# Fitting a nanobody to a helical surface of a Vibrio protein

The nanobody covered a mostly helical surface of its target, a DUF3226 domain-containing protein from Vibrio. Small alanine, serine and threonine side chains lay there among longer polar and charged ones.

Target sequence: MNKLMLVEGKDEVGFFKEFLRKKNIEGIRIREVGGKDKIKSELKVVLQERGIEDLETLIVVQDADNSKASALQSLKATFSNLGLPVPDSDLEFRKNGKHPFKCGFYIMPGVDEQGMLEDLLLSSCTQETVKEEAIKYIERIEELSNERNDVKKPRNMAKAKLHAYLSGLEKHKPNIGLAVKASCFNLDSNKFDGLTTFLNDA

Starting nanobody: QVQLQESGGGLVEAGGSLRLSCLGSGLISGLFFMGWFRQAPGKEREFVASINDKGDYINYADSVKGRFTISRDNAKNTVYLQMSSLKPEDTAVYYCAGLDDDNKFVWGQGTQVTVSS

Computed backbone of the complex, before any changes:
């Protein structure tokens, strides 16, 4: 039961807790890093923790953001710099002779070259008509922001679209974890197959 | 903050060679990752090669292994990409990148490499 997954923030914690529960995947502890910029320092903390010798698996989750290629190289470079096992790609595990544990990455939303957790979730919404209207609404705000000085577009379009989707549902879900628990997303979608296999192999 | 400037791009025939240089305006020794990425028109930016601060951890994309060599000269504050056996599919804008301890990339402006058949 000594498997650790580092995630950026509270939305990821909520999502992965419910994902693991729904997929019946046990034994993975989730730790919030508190920001993408803190991944390297948190890995240093993990390596110095009492009980590190009992660790079996270390996973880091990161968004692709603007480039999955650069996100992958960032994780590989960071793990190499810390003497950790370095996977060749996301969704695979690697061991080396210096540590008793294997390491793996997951780069959200998975197969796409860009995006984040919210993009993955938007691709799996169970209420398709509500999703379509939520996307239209947020994209109209963006269009208006290019035409008017009194309108500014959301700083994070994917988050805005997802929150608009959740706000349009019959029962309000104030966070991603509760929305996943309430089946607002189809976790049986093939968008999650790679992630499910990866976490089962943890 | 380090700024990166690429040079050495140009037009070259298939089978030819070029050497790209990436000069830092500040010390690149604080960037524990230095690397090259490339982007062809209509395609995603892709990884080419990387080298760590000590020069003892080097990676290449499969498509360039055996043809490209990355090196780093911290005294000259420069990273190099020696490209040989160039193919038309190597045509792209090549970007130099560095990564700091805050997981933040620093990018150059890019240099065009065009390989004619």

At the start, binder F32 and F33 in CDR1 met around target A77, and Y57 in CDR2 rested on target S80. Framework residues F37, F47 and W107 together covered target A69, S70 and Q73, while CDR3 reached target K36, K40, Q62, S70 and S74.

All mutations were in the binder, and numbering is sequential along each chain. The structures and outcomes here are computed predictions, plausible but unverified by experiment.

## Trial 1

Mutating F to Q at position 32 and Y to E at position 57 was predicted to weaken binding greatly. Binder F32 had lain against target K40, A77, T78 and N81, and Y57 against target S80. Polar replacements probably sacrificed this packing, though the variant could not be placed reliably.

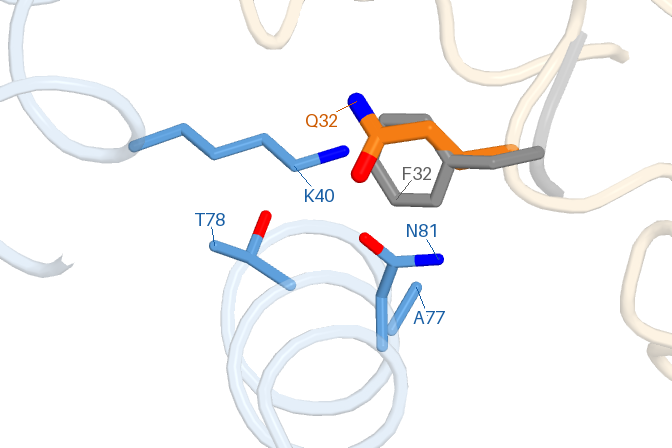
F to Q at position 32, overlaid on the earlier pose, with the old side chain gray, the new orange, and target K40, A77, T78 and N81 blue. These views use one predicted model apiece and draw its polar contacts as dashes; the discussion ignores those that don't recur across predictions.

## Trial 2

F to W at positions 32 and 33, D to E at position 102 and F to Y at position 105 gave a much weaker predicted binder. The three phenylalanines had covered much of the target helix from S70 to N81. Although each mutation was conservative, no dependable pose emerged to explain the loss.

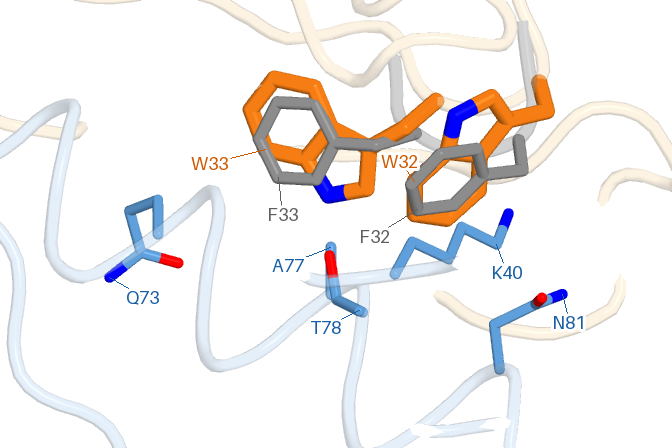
F to W at positions 32 and 33, with target K40, Q73, A77, T78 and N81.

## Trial 3

With N to G at position 59 and F to K at position 105, binding was expected to be far weaker. Binder N59 had only grazed target Q73 and K76, whereas F105 had rested on target S70 and S74. The new contacts were uncertain, but lysine may suit that uncharged patch poorly.

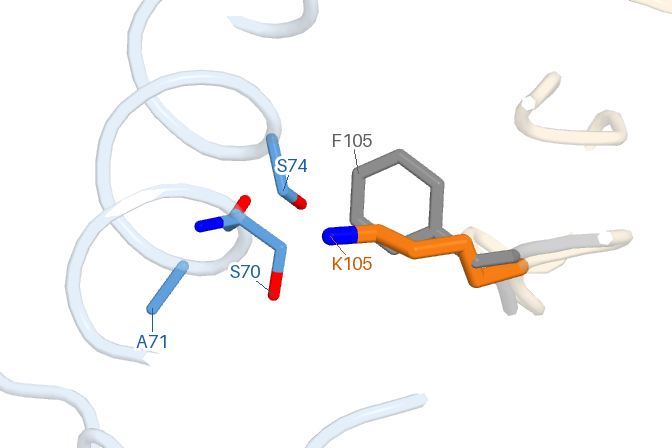
F to K at position 105, overlaid on the earlier pose beside target S70, A71 and S74.

## Trial 4

Predicted binding fell sharply after F to D at position 32 and D to E at position 102. Binder position 102, which had brushed target D37, kept its charge. Exchanging the well-packed F32 ring for a short acid seemed the likelier cause, without a trustworthy pose to confirm it.

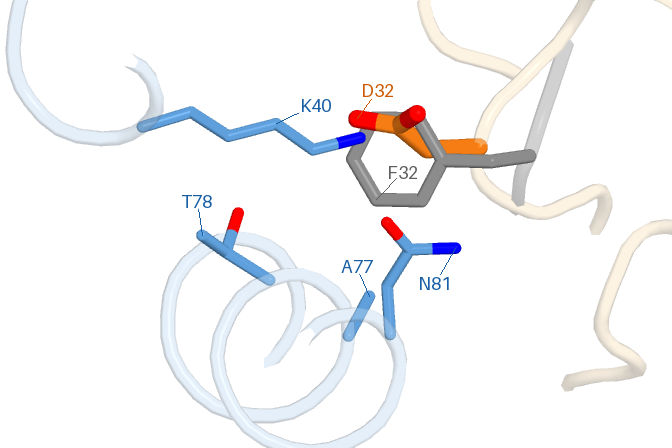
F to D at position 32, overlaid on the earlier pose near target K40, A77, T78 and N81.

## Trial 5

F to S at position 32 with Y to S at position 57 was predicted to weaken binding severely. The variant's placement was unclear, but serine was probably too small to replace the rings over target A77, T78, S80 and N81.

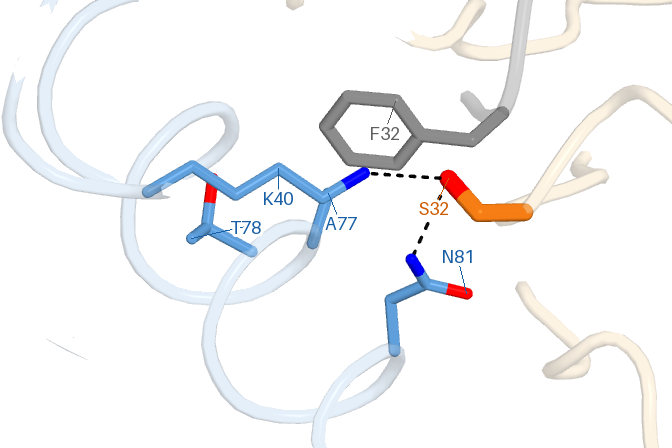
F to S at position 32, with target K40, A77, T78 and N81.

## Trial 6

This trial combined F to L at position 32, S to D at position 50, D to G at position 101 and N to I at position 103, giving a far weaker predicted binder. Binder D101 had formed a salt bridge with target K40, and N103 had hydrogen-bonded to target Q62, S74 and the K36 backbone. Neither glycine nor isoleucine can supply those side-chain bonds, and no convincing pose remained.

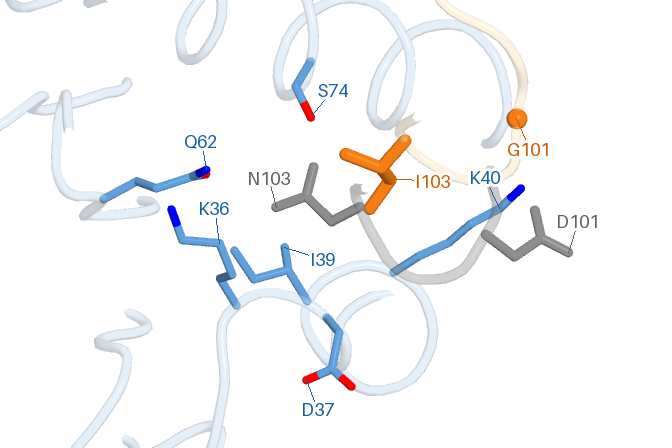
N to I at position 103 and D to G at position 101, with target K36, K40, Q62 and S74.

## Trial 7

Mutating L to F at position 31 and D to S at position 102 was predicted to strengthen binding, and both mutations were carried forward. Binder position 31 made no consistent target contact either way. Serine, like aspartate, only skimmed target D37, but may have relieved repulsion between the acids. The contacts alone did not explain the gain, and binder N103 even lost its hydrogen bond to target Q62.

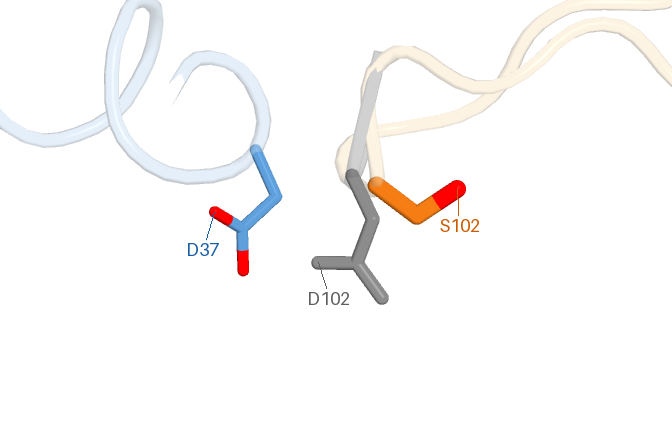
D to S at position 102, with target D37.

## Trial 8

F to W at position 32, Y to E at position 57, N to Y at position 59 and L to Q at position 99 left predicted binding far below the best design so far. Binder L99 had leaned on target S74, so its packing may have suffered alongside that of F32 and Y57. The new arrangement was unresolved.

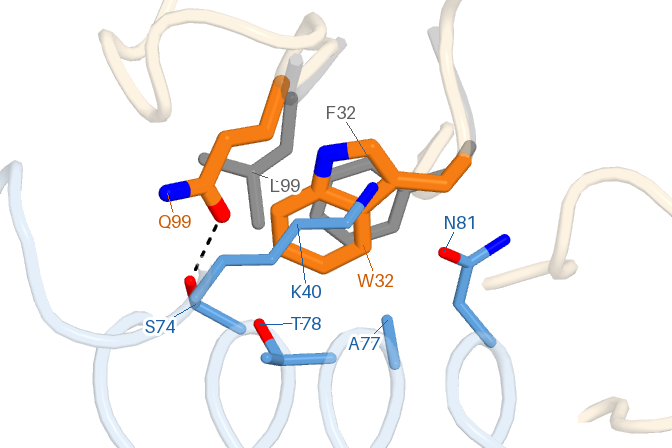
F to W at position 32 and L to Q at position 99, with target K40, S74, A77 and N81.

## Trial 9

After F to L at position 32, N to K at position 59, D to Y at position 101 and S to G at position 102, a much weaker binder was expected. No clear pose emerged. Leucine kept position 32 hydrophobic but lacked a flat ring, and tyrosine could not preserve the salt bridge to target K40.

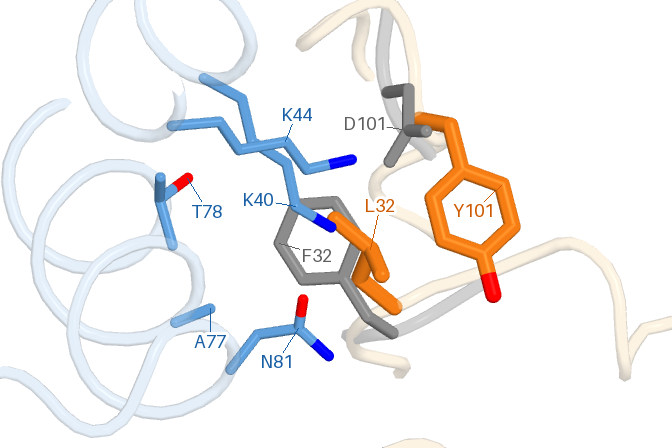
F to L at position 32 and D to Y at position 101, overlaid on the earlier pose near target K40, K44 and A77.

## Trial 10

Together, F to S at position 32, Y to D at position 57, D to S at position 101 and N to T at position 103 were predicted to weaken binding drastically. The variant lacked both the rings around target A77 and S80 and the acid facing target K40, which may explain its uncertain placement.

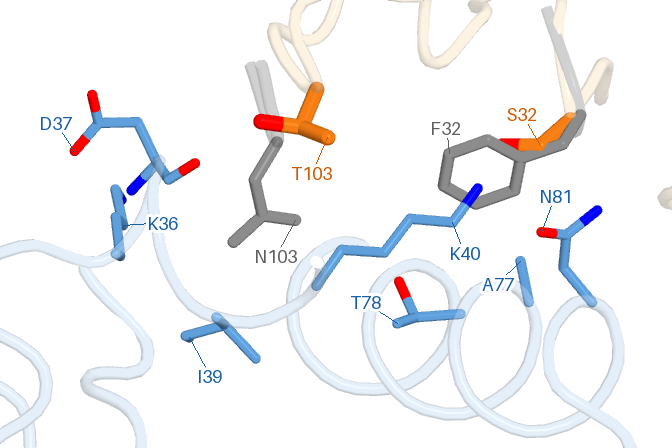
N to T at position 103 and F to S at position 32, overlaid on the earlier pose beside target K36, K40 and A77.

## Trial 11

Y to W at position 57 and F to N at position 105 produced a far weaker predicted binder. Tryptophan may have fitted poorly at target S80, or asparagine may have covered target S70 and S74 less well. Without a reliable pose, both explanations remained open.

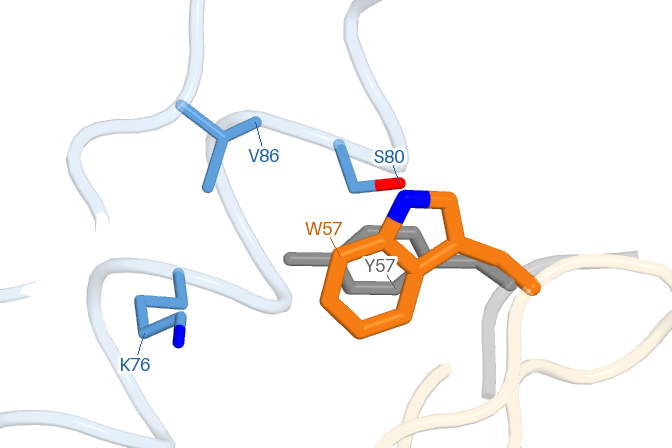
Y to W at position 57, overlaid on the earlier pose near target K76, S80 and V86.

## Trial 12

F to H at position 33, N to L at position 59, D to S at position 101 and F to L at position 105 were expected to weaken binding greatly. Binder F33 had touched target Q73 and A77, where polar histidine might pack less well. The charge partner of target K40 also disappeared, and the new contacts could not be established.

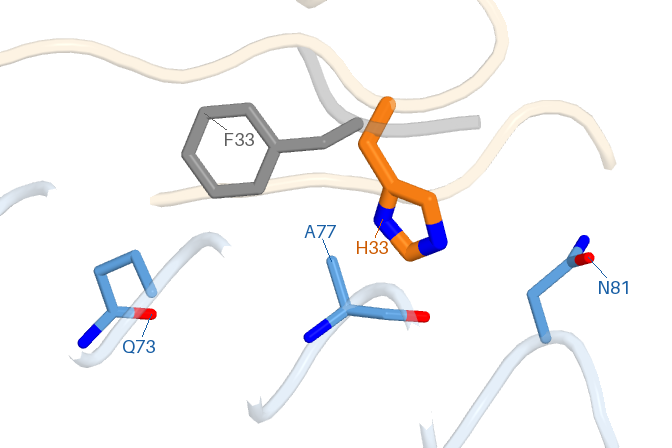
F to H at position 33, overlaid on the earlier pose beside target Q73, A77 and N81.

## Trial 13

With F to Y at positions 32 and 105, F to M at position 33 and D to S at position 53, predicted binding dropped steeply. Binder D53 had scarcely reached target N81, so suspicion fell on the three packed phenylalanines. Added hydroxyls can be costly to bury, but the pose was too doubtful to show this.

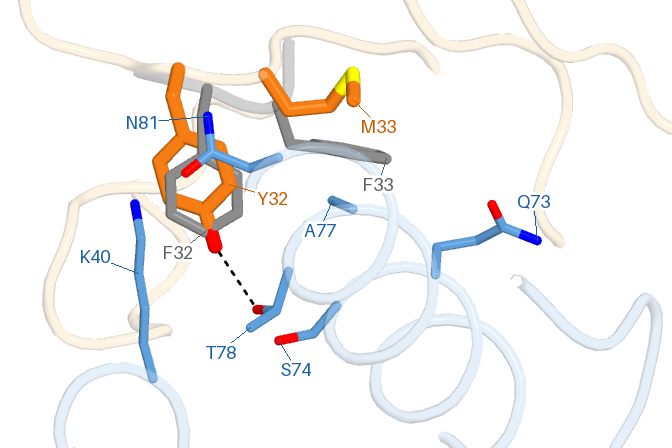
F to Y at position 32 and F to M at position 33, with target K40, Q73, A77 and N81.

## Trial 14

D to S at position 53 and D to H at position 101 were expected to give a much weaker binder. No credible pose remained. Because binder D53 was peripheral, the likelier cause was that histidine, usually neutral, could not replace the salt bridge to target K40.

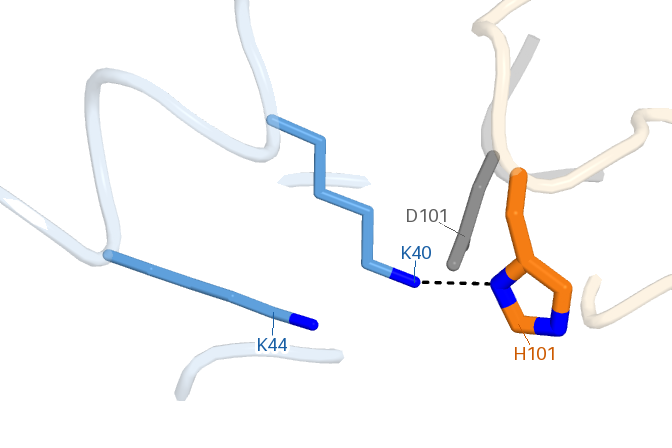
D to H at position 101, with target K40 and K44.

## Trial 15

Combining D to I at position 53, Y to P at position 57, N to K at position 59 and N to E at position 103 was predicted to weaken binding severely. Placement was uncertain. Proline may have distorted CDR2 beside target S80, and glutamate cannot donate a hydrogen bond to the target K36 backbone as asparagine can.

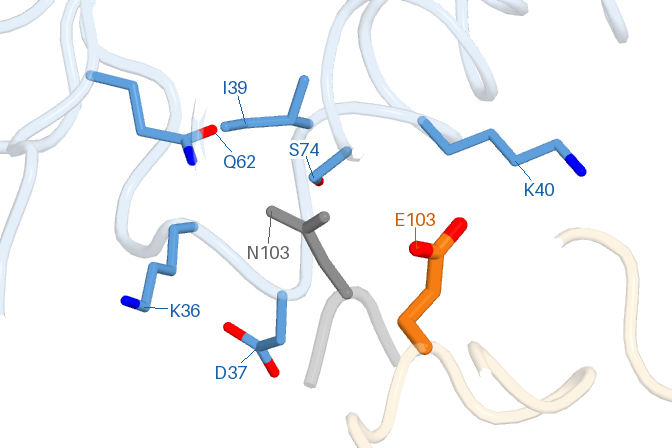
N to E at position 103, overlaid on the earlier pose near target K36, D37, Q62 and S74.

## Trial 16

G to E at position 30, D to N at position 100, S to F at position 102 and F to W at position 105 were expected to give a stronger binder, which became the best design so far. Binder F102 pressed against target D37, which serine had only brushed. Binder W105 kept the packing on target S70 and S74, added Q73, and hydrogen-bonded to the S70 backbone, presumably through the ring NH that phenylalanine lacks.

Elsewhere, binder N103 regained its bond to target Q62, while binder F33 lost contact with target Q73. Positions 30 and 100 made no lasting target contact before or after. The new rings were thus plausible contributors, although neither was tested alone.

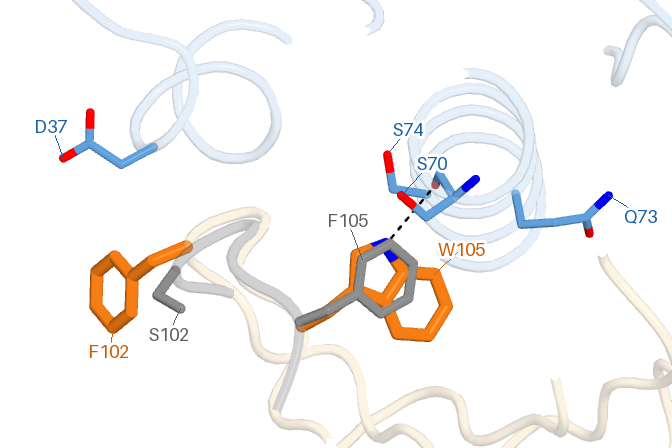
F to W at position 105 and S to F at position 102, with target D37, S70, Q73 and S74.

## Trial 17

Mutating N to L at position 103 and W to Q at position 105 was predicted to weaken binding. Binder L103 traded hydrogen bonds to target K36, Q62 and S74 for packing against target K36 and I39. Binder Q105 bonded to both the backbone and side chain of target S70 but lost the ring's packing. The new contacts apparently did not repay these losses.

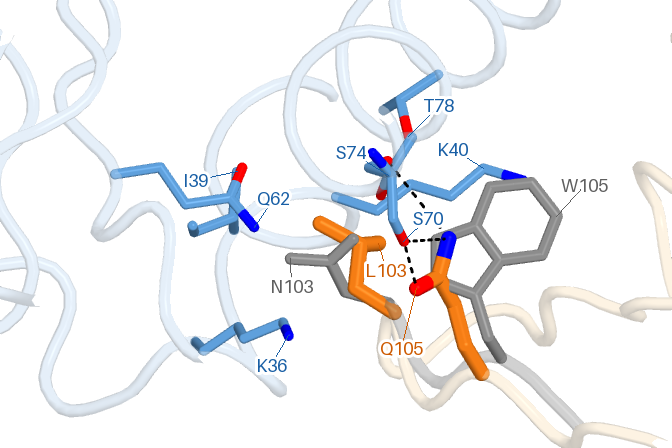
N to L at position 103 and W to Q at position 105, with target K36, I39, Q62, S70 and S74.

## What this target wants from a binder

The best design came from trial 16 and was predicted to bind far more strongly than the start, differing by E30, F31, N100, F102 and W105.

Final sequence: QVQLQESGGGLVEAGGSLRLSCLGSGLISEFFFMGWFRQAPGKEREFVASINDKGDYINYADSVKGRFTISRDNAKNTVYLQMSSLKPEDTAVYYCAGLNDFNKWVWGQGTQVTVSS

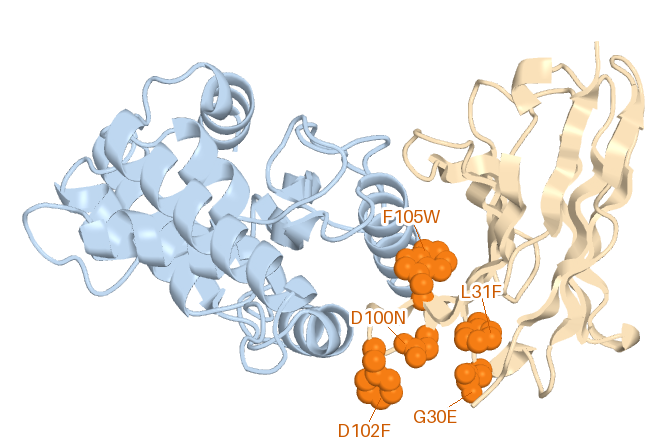
The final complex, with the target pale blue, the binder pale orange and side chains that differ from the start as orange spheres.

The predictions favored aromatic cover along the target helix: binder F32 and F33 around target A77, Y57 on target S80, and the unmutated framework rings around target S70 and Q73. In CDR3, they favored an acid at 101 for target K40, a hydrogen-bonding asparagine at 103, phenylalanine at 102 beside target D37, and tryptophan at 105 for both packing and a backbone bond.

They argued against replacing binder F32, F33, Y57, D101 or N103, even with a similar ring at the aromatic sites. Since every trial combined mutations, these preferences remained inferences about individual positions.